The target is a DUF1292 domain-containing protein from Paenibacillus.

Target sequence: MSDLSASSVKLTTRLLEAYGVLIELTDEQDQTTVYRLISEFETETGAYAVLQKDNGLPEDEVEILKIIDSTEGRPELVTIDDDDEWEDVAELYDELTLPFED

Starting antibody Fv, with heavy and light chains each numbered sequentially: VH: QVQLQQSGPRLVRPSQTLSLTCAISGDSVSNNRVGWSWIRQSPSRGLEWLGRTYYLGSWQNDYAVSVKSRITVNPDTSRNQFTLQLNSVTPEDTALYYCARNPGVFDPFLAWVFDYWGQGTLVTVSS VL: QSALTQPASVSGSPGQSITISCTGTSSDEVVLEVVNWYQQHPDKAPKVLLYEVSKRPSGVSSRFSGSKSGNTASLTISGLQAEDQADYHCSSINSKGHAVFGGGTKLTVL

Backbone model:
């Protein structure tokens, strides 16, 4: 299995175009939290979004979600249920946000 | 500490290619997540972002729709600079051209802040 | 048409406070949560004053403040001084994720 490569990443604007930079997510208890769209990108395995709570502390953990199309093509956010997929995307995001070592 | 120094011709004839260079000191053109933009300013259109190059795993470009068919922005890592080429110019491309740095292309809340600017180059397109 | 509308000019006397507006138009949606402000003196490159609505870079006077309400962002300059006479530009991003600028506002200090 080949690792996801930074060279295969492309920044996208699908969520930005549909929702802007503040995205509301509703949990199973009907609580709505507003998140900042930190990044959205696609790789060979799919499209992903990185979110951070809007009213949270700067050190709050980011949420990494998968972008899927509804039957009408509108982007929706779902959890990444495959632990290997999640780990691969999280490693890729960490690599992309660190200073380049030369 | 970051400084951007522009160079290039100030007069270009219609239908030719406008070429400008921006030399970087105090930073690297290949700095991860940092973008390198060209912006122009004219009395009739004000400030107008044209395009950028940045390194994110590989070299990438973003171009404004208005010039996308005519523009190329390229890095030059060996000279630590980046260039603008704008093809098929007309008098409407007459403007004061700036290069500028975007400090973080990965974060939409920061990606389009232009924190360092070159000195500007007035380019006249005239026969 | 510009996606961001600014007044062409504003004026004030030394010591006063003035406000420059930046309003999104319906012709292209803009994301005012990421509005930035630039100051440009004659024959100089623009200089960032504020980013992300109200955040102030190191070295920028606290006399400059920013806010947003609805579809309008505002730059406020308190304690107006002669050196504040300049052009002021707002910018944001459009729905394509690209930078857009307002038309600019010339501030005259009387």
């Amino acid at each position: 299995m080949s690792d996801l490569s930074a060279s295969s990443v492309k920044l996208t604007t699908r969520l930005l175009e549909a929702y802007g930079v503040l995205i509301e997510l509703t949990d199973e208890q009907d609580q709505t939290t507003v998140y900042r769209l930190i990044s959205e990108f696609e790789t060979e395995t799919g499209a992903y979004a990185v979110l951070q709570k809007d009213n949270g502390l700067p050190e709050d953990e980011v949420e990494i979600l998968k972008i899927i199309d509804s039957t009408e093509g509108r982007p929706e956010l779902v959890t990444i249920d495959d632990d290997d997929e999640w780990e691969d995307v999280a490693e890729l995001y960490d690599e992309l946000t660190l200073p380049f070592e030369d | 500490q970051v400084q951007l120094q522009q160079s290039g011709p100030r007069l270009v004839r219609p239908s030719q290619t406008l070429s400008l260079t921006c030399a970087i000191s105090g930073d690297s053109v290949s700095n991860n997540r940092v973008g390198w933009s060209w912006i122009r300013q004219s009395p009739s259109r004000g400030l107008e972002w044209l395009g950028r190059t940045y390194y994110l795993g590989s070299w990438q470009n973003d171009y404004a729709v208005s010039v996308k068919s005519r523009i190329t922005v390229n890095p030059d890592t060996s000279r630590n600079q980046f260039t603008l080429q704008l093809n098929s110019v007309t008098p409407e491309d007459t403007a004061l051209y700036y290069c500028a740095r975007n400090p973080g292309v990965f974060d939409p809340f920061l990606a389009w802040v232009f924190d360092y600017w070159g000195q500007g180059t007035l380019v006249t397109v005239s026969s | 048409q510009s996606a961001l509308t600014q007044p062409a000019s504003v004026s004030g006397s030394p010591g006063q406070s003035i406000t420059i507006s930046c309003t999104g138009t319906s012709s292209d949606e803009v994301v005012l949560e990421v509005v930035n402000w630039y100051q440009q003196h004659p024959d100089k490159a623009p200089k960032v004053l504020l980013y992300e609505v109200s955040k102030r870079p190191s070295g920028v006077s606290s006399r400059f403040s920013g806010s947003k309400s609805g579809n309008t962002a505002s730059l406020t300059i308190s304690g107006l001084q002669a050196e504040d006479q300049a052009d002021y530009h707002c910018s944001s991003i459009n729905s394509k994720g690209h930078a857009v600028f307002g038309g600019g506002t010339k501030l005259t200090v009387l």

All structures and outcomes here come from computational prediction, and real binding may differ.

Step 1, heavy Phe106→Leu in CDR-H3, is predicted to be neutral. The phenylalanine lies against target Leu11, Phe41, Tyr93, Leu96 and Thr97, whereas leucine reaches only Leu11 and Leu96. A smaller hydrophobic side chain apparently suffices in this largely nonpolar patch. The starting design remains the parent sequence, which changes only when a step improves on it.

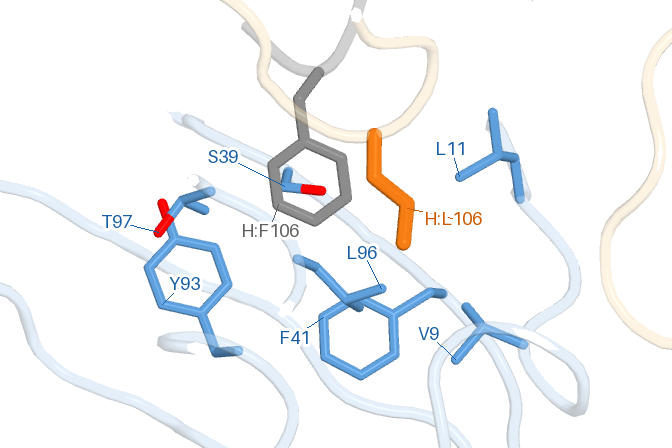
Heavy Phe106→Leu, with the old side chain in gray, the new in orange, and target residues including Leu11, Phe41 and Leu96 in blue. Throughout, dashed lines are the polar contacts of just the one model drawn; only those that persist from model to model count as bonds in the text.

Step 2, heavy Asn32→Arg / heavy Phe106→Leu / light Glu33→Asn, underperforms in silico. In the parent sequence, heavy Asn32 of CDR-H1 grazes target Glu95, Leu96 and Leu98, and light Glu33 of CDR-L1 rests on target Val21. The variant cannot be placed reliably on the target, so its contacts offer no explanation.

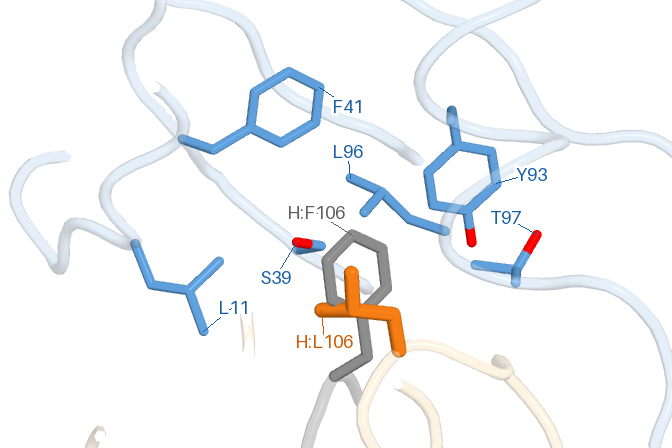
Heavy Phe106→Leu beside target Leu11, Phe41, Tyr93 and Leu96.

Step 3, heavy Leu110→Pro / Trp112→Gln / Val113→Ile in CDR-H3, is superior by the score and becomes the parent sequence. None of the old residues touches the target consistently, and of the new ones only Pro110 does, at Ile38. The binder shifts: heavy Phe106 gains target Val9, heavy Asp107 gains target Thr97, heavy Pro108 moves from target Ile38 to Ser39, and heavy Phe109 leaves target Arg36. The benefit may come from reseating the loop, but no single substitution can be credited.

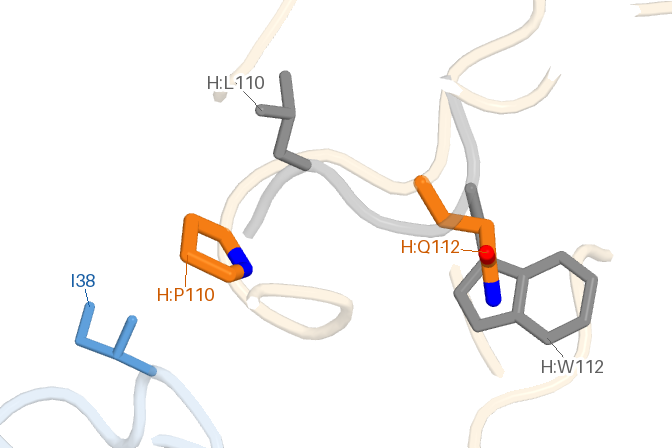
Heavy Leu110→Pro / Trp112→Gln with target Ile38, the old binder superposed on the new pose.

Step 4, heavy Leu56→Trp in CDR-H2, is predicted to be deleterious. Leucine touches target Val9, Leu11 and Leu96. Tryptophan gives up Leu11, and heavy Phe106 also loses target Val9, Phe41 and Tyr93, suggesting that the bulky ring disturbs the packing the two positions share.

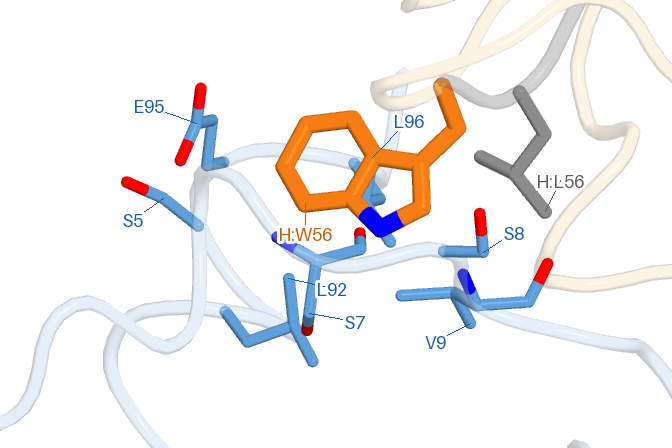
Heavy Leu56→Trp near target Ser7, Val9 and Leu96.

Step 5, heavy Pro110→Val, is equivalent by the score, and proline stays. Both small nonpolar residues sit against target Ile38, so this contact does not seem to need the proline ring. Light Glu33 gains contact with target Arg36, without net benefit.

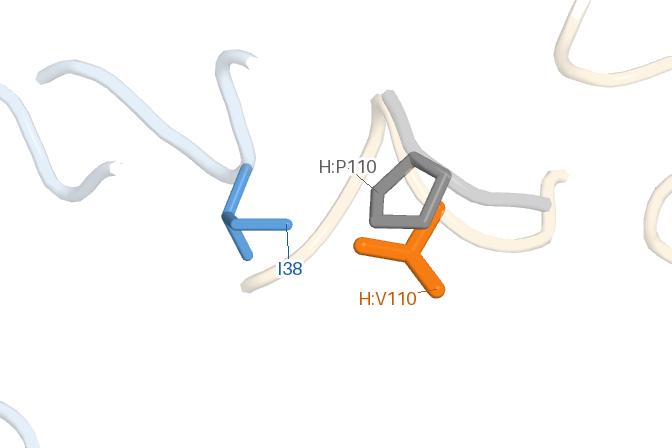
Heavy Pro110→Val beside target Ile38.

Step 6, heavy Arg33→Ser in CDR-H1, matches the parent sequence in silico and is not kept. Serine retains the contact with target Leu98 and adds a hydrogen bond to the Leu96 backbone. Heavy Pro103 gains target Phe100, while heavy Asp107 leaves target Thr97 and heavy Phe109 loses its backbone hydrogen bond with target Ile38. These changes may cancel out.

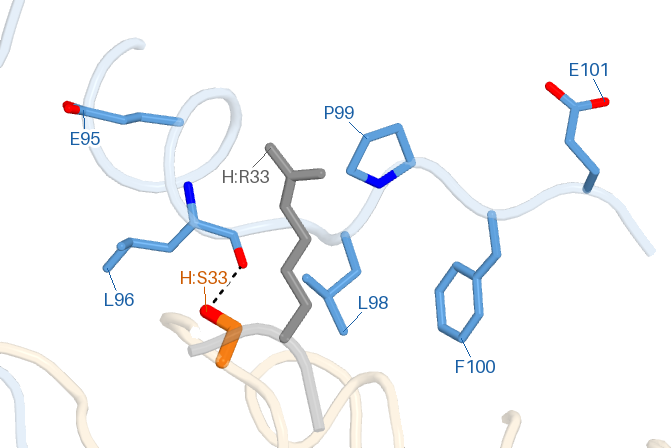
Heavy Arg33→Ser with target Glu95, Leu96, Leu98 and Phe100.

Step 7, heavy Tyr54→Leu / heavy Asp107→Ile / light Gly97→Val, is far inferior by the score. In CDR-H2, leucine only skims target Leu11, against which the tyrosine lay. Heavy Ile107 still meets target Thr97, and light Val97 in CDR-L3 now reaches target Thr13. Heavy Gln60 gains a hydrogen bond to the target Val9 backbone, but heavy Phe106 loses Val9, and heavy Phe109 loses target Thr13 and its backbone bond with Ile38. Poorer cover of Leu11 and a disturbed CDR-H3 are plausible causes, though the substitutions cannot be separated.

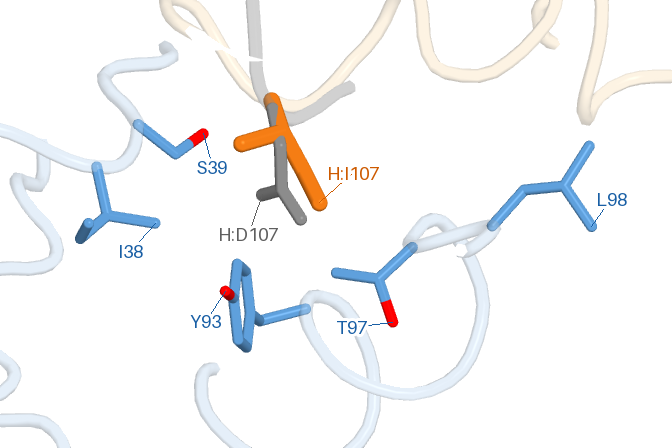
Heavy Asp107→Ile among target Ile38, Ser39, Tyr93 and Thr97.

Step 8, heavy Asn32→Leu / Arg33→Met / Val105→Ile, is predicted to be neutral and is set aside. Heavy positions 32 and 105 remain at the fringes of target Leu96 and Leu11, respectively. Methionine meets target Pro99 where arginine met Leu98, and heavy Asp107 leaves target Thr97. Extra hydrophobicity seems to add little when it yields no closer fit.

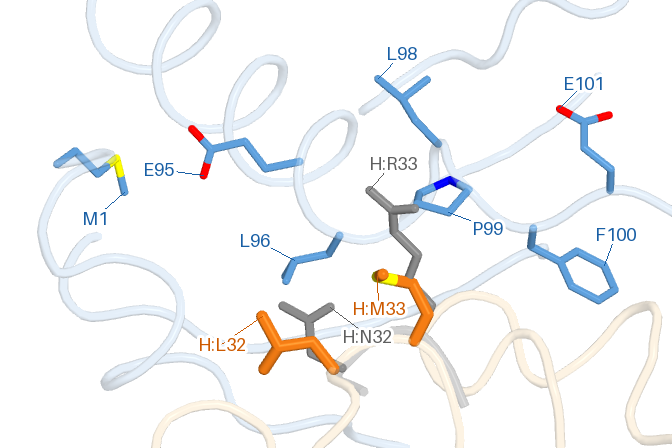
Heavy Asn32→Leu / Arg33→Met near target Leu96, Leu98 and Pro99.

Step 9, heavy Phe106→Leu / Pro110→Leu, is level by the score, leaving the parent sequence unchanged. Heavy Leu106 keeps target Leu11 and Leu96 and the hydrogen bond from its own backbone to target Ser39, but sheds the ring's other contacts. Heavy Leu110 lets go of target Ile38. As the binder shifts, heavy Phe109 trades target Thr13 for Val21 and Arg36, which may compensate.

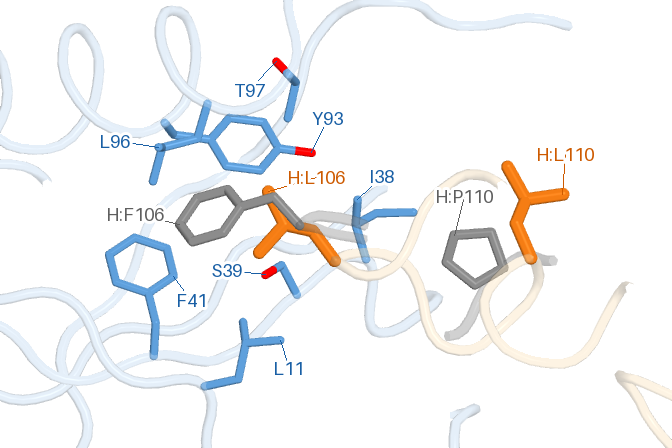
Heavy Phe106→Leu / Pro110→Leu with target Leu11, Ile38, Ser39 and Leu96.

Step 10, heavy Phe106→Ser, underperforms in silico. Serine forms a hydrogen bond to the target Leu96 backbone but forfeits all of the ring's packing and the bond to target Ser39. Heavy Phe109 also comes away from target Ile38. Since leucine is tolerated, the likely problem is that a small polar group leaves the nonpolar patch uncovered.

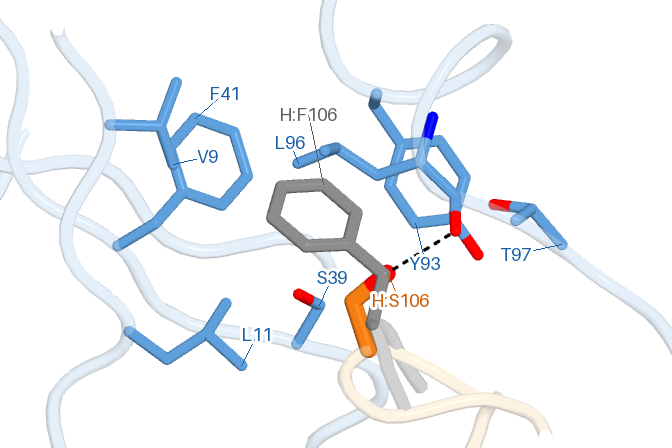
Heavy Phe106→Ser among target Leu11, Phe41, Tyr93 and Leu96.

Step 11, heavy Phe106→Ile, outperforms the parent sequence in silico and replaces it. Isoleucine gives up target Val9 and Leu11 but holds Phe41, Tyr93, Leu96, Thr97 and the bond to Ser39. Heavy Asn32 and Arg33 close onto target Leu96, and heavy Leu56 forms a backbone hydrogen bond with target Val9. Isoleucine branches nearer the backbone than leucine, a shape that may fit the patch better while letting neighboring loops approach more closely than phenylalanine does.

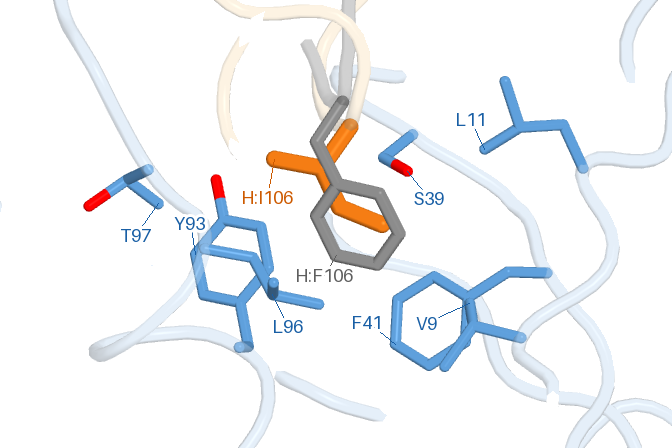
Heavy Phe106→Ile among target Ser39, Phe41, Tyr93, Leu96 and Thr97.

Step 12, heavy Arg33→Tyr / Phe109→Trp, is predicted to be strongly deleterious. Tyrosine reproduces the arginine's contacts with target Glu95, Leu96 and Leu98. In CDR-H3, tryptophan covers the same target residues as phenylalanine (Thr13, Leu16 and Leu37 through Glu40) but lacks the backbone bond with Ile38. Also lost are the contact of heavy Asn32 with target Leu96 and the hydrogen bonds from heavy Leu56 and Ser58 to target Val9 and Ser8. The new rings may strain the fit, although the contacts do not show which is responsible.

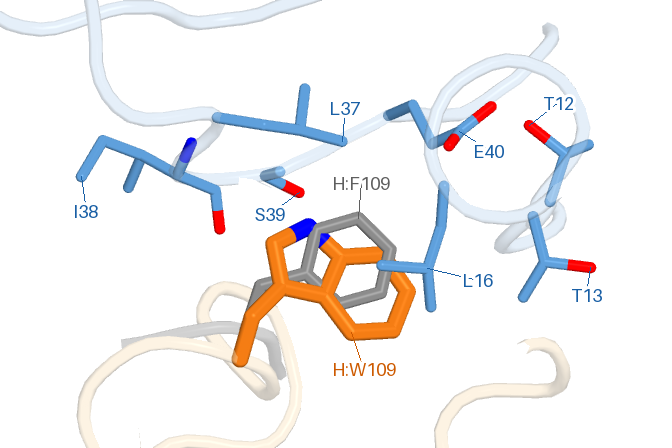
Heavy Phe109→Trp beside target Thr13, Leu16, Leu37 and Ile38.

Step 13, heavy Pro108→Leu / light Gly97→Ala, is predicted to be beneficial, and both substitutions enter the parent sequence. Where proline touched target Ser39, leucine lies against target Leu37 and makes a backbone hydrogen bond with Ile38. Heavy Phe109 gives up its own bond to Ile38 and moves from target Thr13 and Leu16 to Val21 and Arg36, while heavy Asp107 gains a hydrogen bond to target Thr97. Unlike proline, leucine has a backbone NH, which may help CDR-H3 pair with the target strand. Light Ala97, like the glycine, only brushes target Thr13 and Leu16, but a contribution from it cannot be excluded.

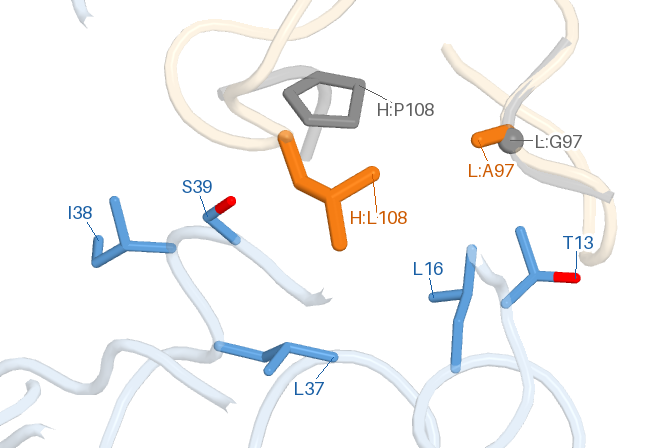
Heavy Pro108→Leu / light Gly97→Ala with target Thr13, Leu16, Leu37, Ile38 and Ser39.

Step 14, heavy Asn32→Asp / light Glu52→Ser / light Ser95→Phe, is comparable by the score and is not carried forward. Heavy position 32 stays on target Leu96, and heavy Arg33 gains a hydrogen bond to the target Thr97 backbone. The serine in CDR-L2 removes a salt bridge with target Arg36, while the phenylalanine in CDR-L3 turns a glancing approach to target Leu16 and Glu17 into packing. The gains may offset the lost charge pair.

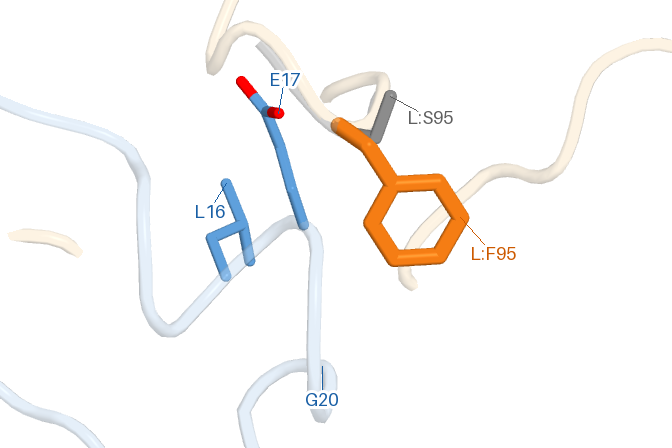
Light Ser95→Phe near target Leu16, Glu17 and Gly20.

Step 15, heavy Gly57→Gln / heavy Asp107→Val / light Tyr51→Leu, underperforms by a wide margin in silico. The glutamine in CDR-H2 reaches target Val9, where glycine only grazed Ala6 and Ser7, and the light framework leucine retains target Phe100. Valine still touches target Tyr93 but cannot make the aspartate's hydrogen bonds to Tyr93 and Thr97, and heavy Ile106 loses both of those residues. Removing this polar anchor is a plausible cause, though it is not tested alone.

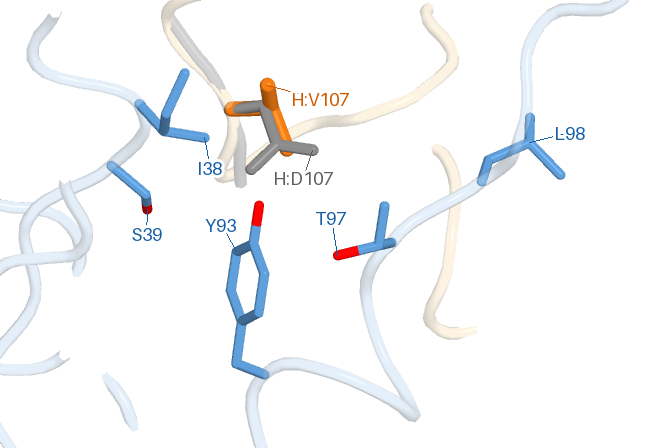
Heavy Asp107→Val beside target Ser39, Tyr93 and Thr97.

Step 16, heavy Arg33→Tyr / Asp107→Ile / Asp115→Asn, is far inferior by the score. Tyrosine keeps target Leu96 and Leu98 but drops the hydrogen bond to the Glu95 backbone. Isoleucine makes only faint contact where aspartate bonded to target Tyr93 and Thr97, and position 115 in CDR-H3 stays marginal to target Phe100. Heavy Tyr54 and Leu56 both lose target Leu11, and light Lys55 comes near the similarly charged target Arg36, so the disturbance appears to spread across the interface.

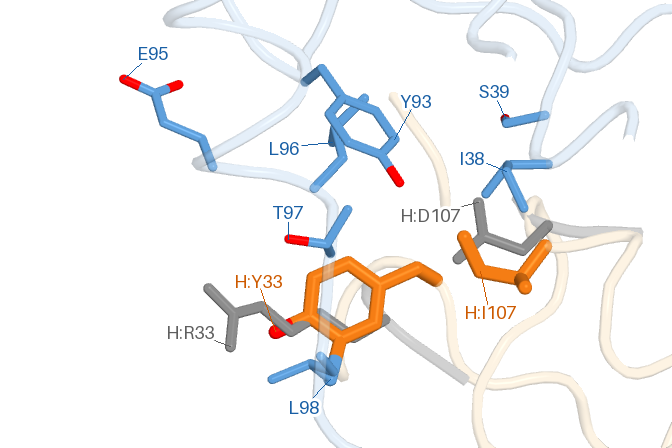
Heavy Arg33→Tyr / Asp107→Ile with target Tyr93, Glu95, Leu96 and Thr97, the old binder superposed on the new pose.

The best design is the product of step 13, carrying heavy Phe106→Ile / Pro108→Leu / Leu110→Pro / Trp112→Gln / Val113→Ile and light Gly97→Ala. It far outperforms the starting design in silico, and its interface is predicted with confidence.

Final sequence: VH: QVQLQQSGPRLVRPSQTLSLTCAISGDSVSNNRVGWSWIRQSPSRGLEWLGRTYYLGSWQNDYAVSVKSRITVNPDTSRNQFTLQLNSVTPEDTALYYCARNPGVIDLFPAQIFDYWGQGTLVTVSS VL: QSALTQPASVSGSPGQSITISCTGTSSDEVVLEVVNWYQQHPDKAPKVLLYEVSKRPSGVSSRFSGSKSGNTASLTISGLQAEDQADYHCSSINSKAHAVFGGGTKLTVL

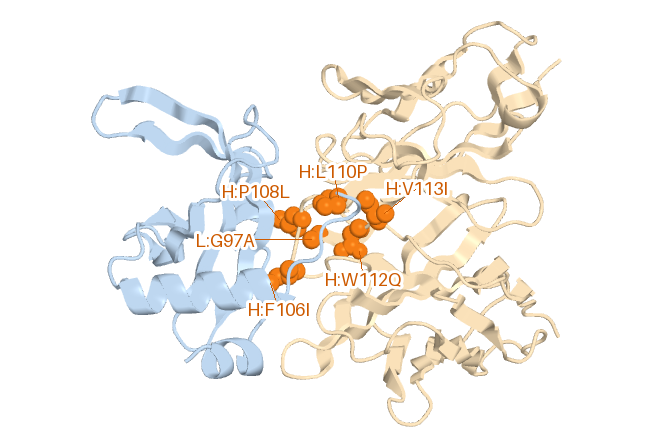
The whole final complex, with the target in pale blue, the binder in pale orange and side chains that differ from the start as orange spheres.

The predictions favor an interface centered on heavy positions 106 to 109. Position 106 needs a hydrophobic side chain against target Leu11, Phe41, Tyr93, Leu96 and Thr97, with isoleucine ahead of phenylalanine and leucine. Aspartate at 107 supplies hydrogen bonds to target Tyr93 and Thr97. Leucine at 108, introduced together with light Ala97, covers target Leu37 and pairs with the Ile38 backbone. Phenylalanine at 109 lies across target Val21, Arg36 and Ile38.

Around this core, the favored design keeps heavy Tyr54 and Leu56 on target Leu11, with heavy Gln60 and Arg33 bonded to the backbones of target Val9 and Glu95, respectively. Heavy Ile113 and light Val48, Tyr51 and Pro57 give target Phe100 a nonpolar surround, and light Val31 and Glu33 meet target Val21. Heavy position 33 tolerates serine and 110 tolerates valine, and the salt bridge from light Glu52 to target Arg36 appears dispensable when other contacts are gained.

The predictions disfavor serine at heavy 106 and tryptophan at heavy 56. They also strongly disfavor every tested combination with a nonpolar residue at heavy 107, tyrosine at heavy 33 or tryptophan at heavy 109, although none of these is tested on its own.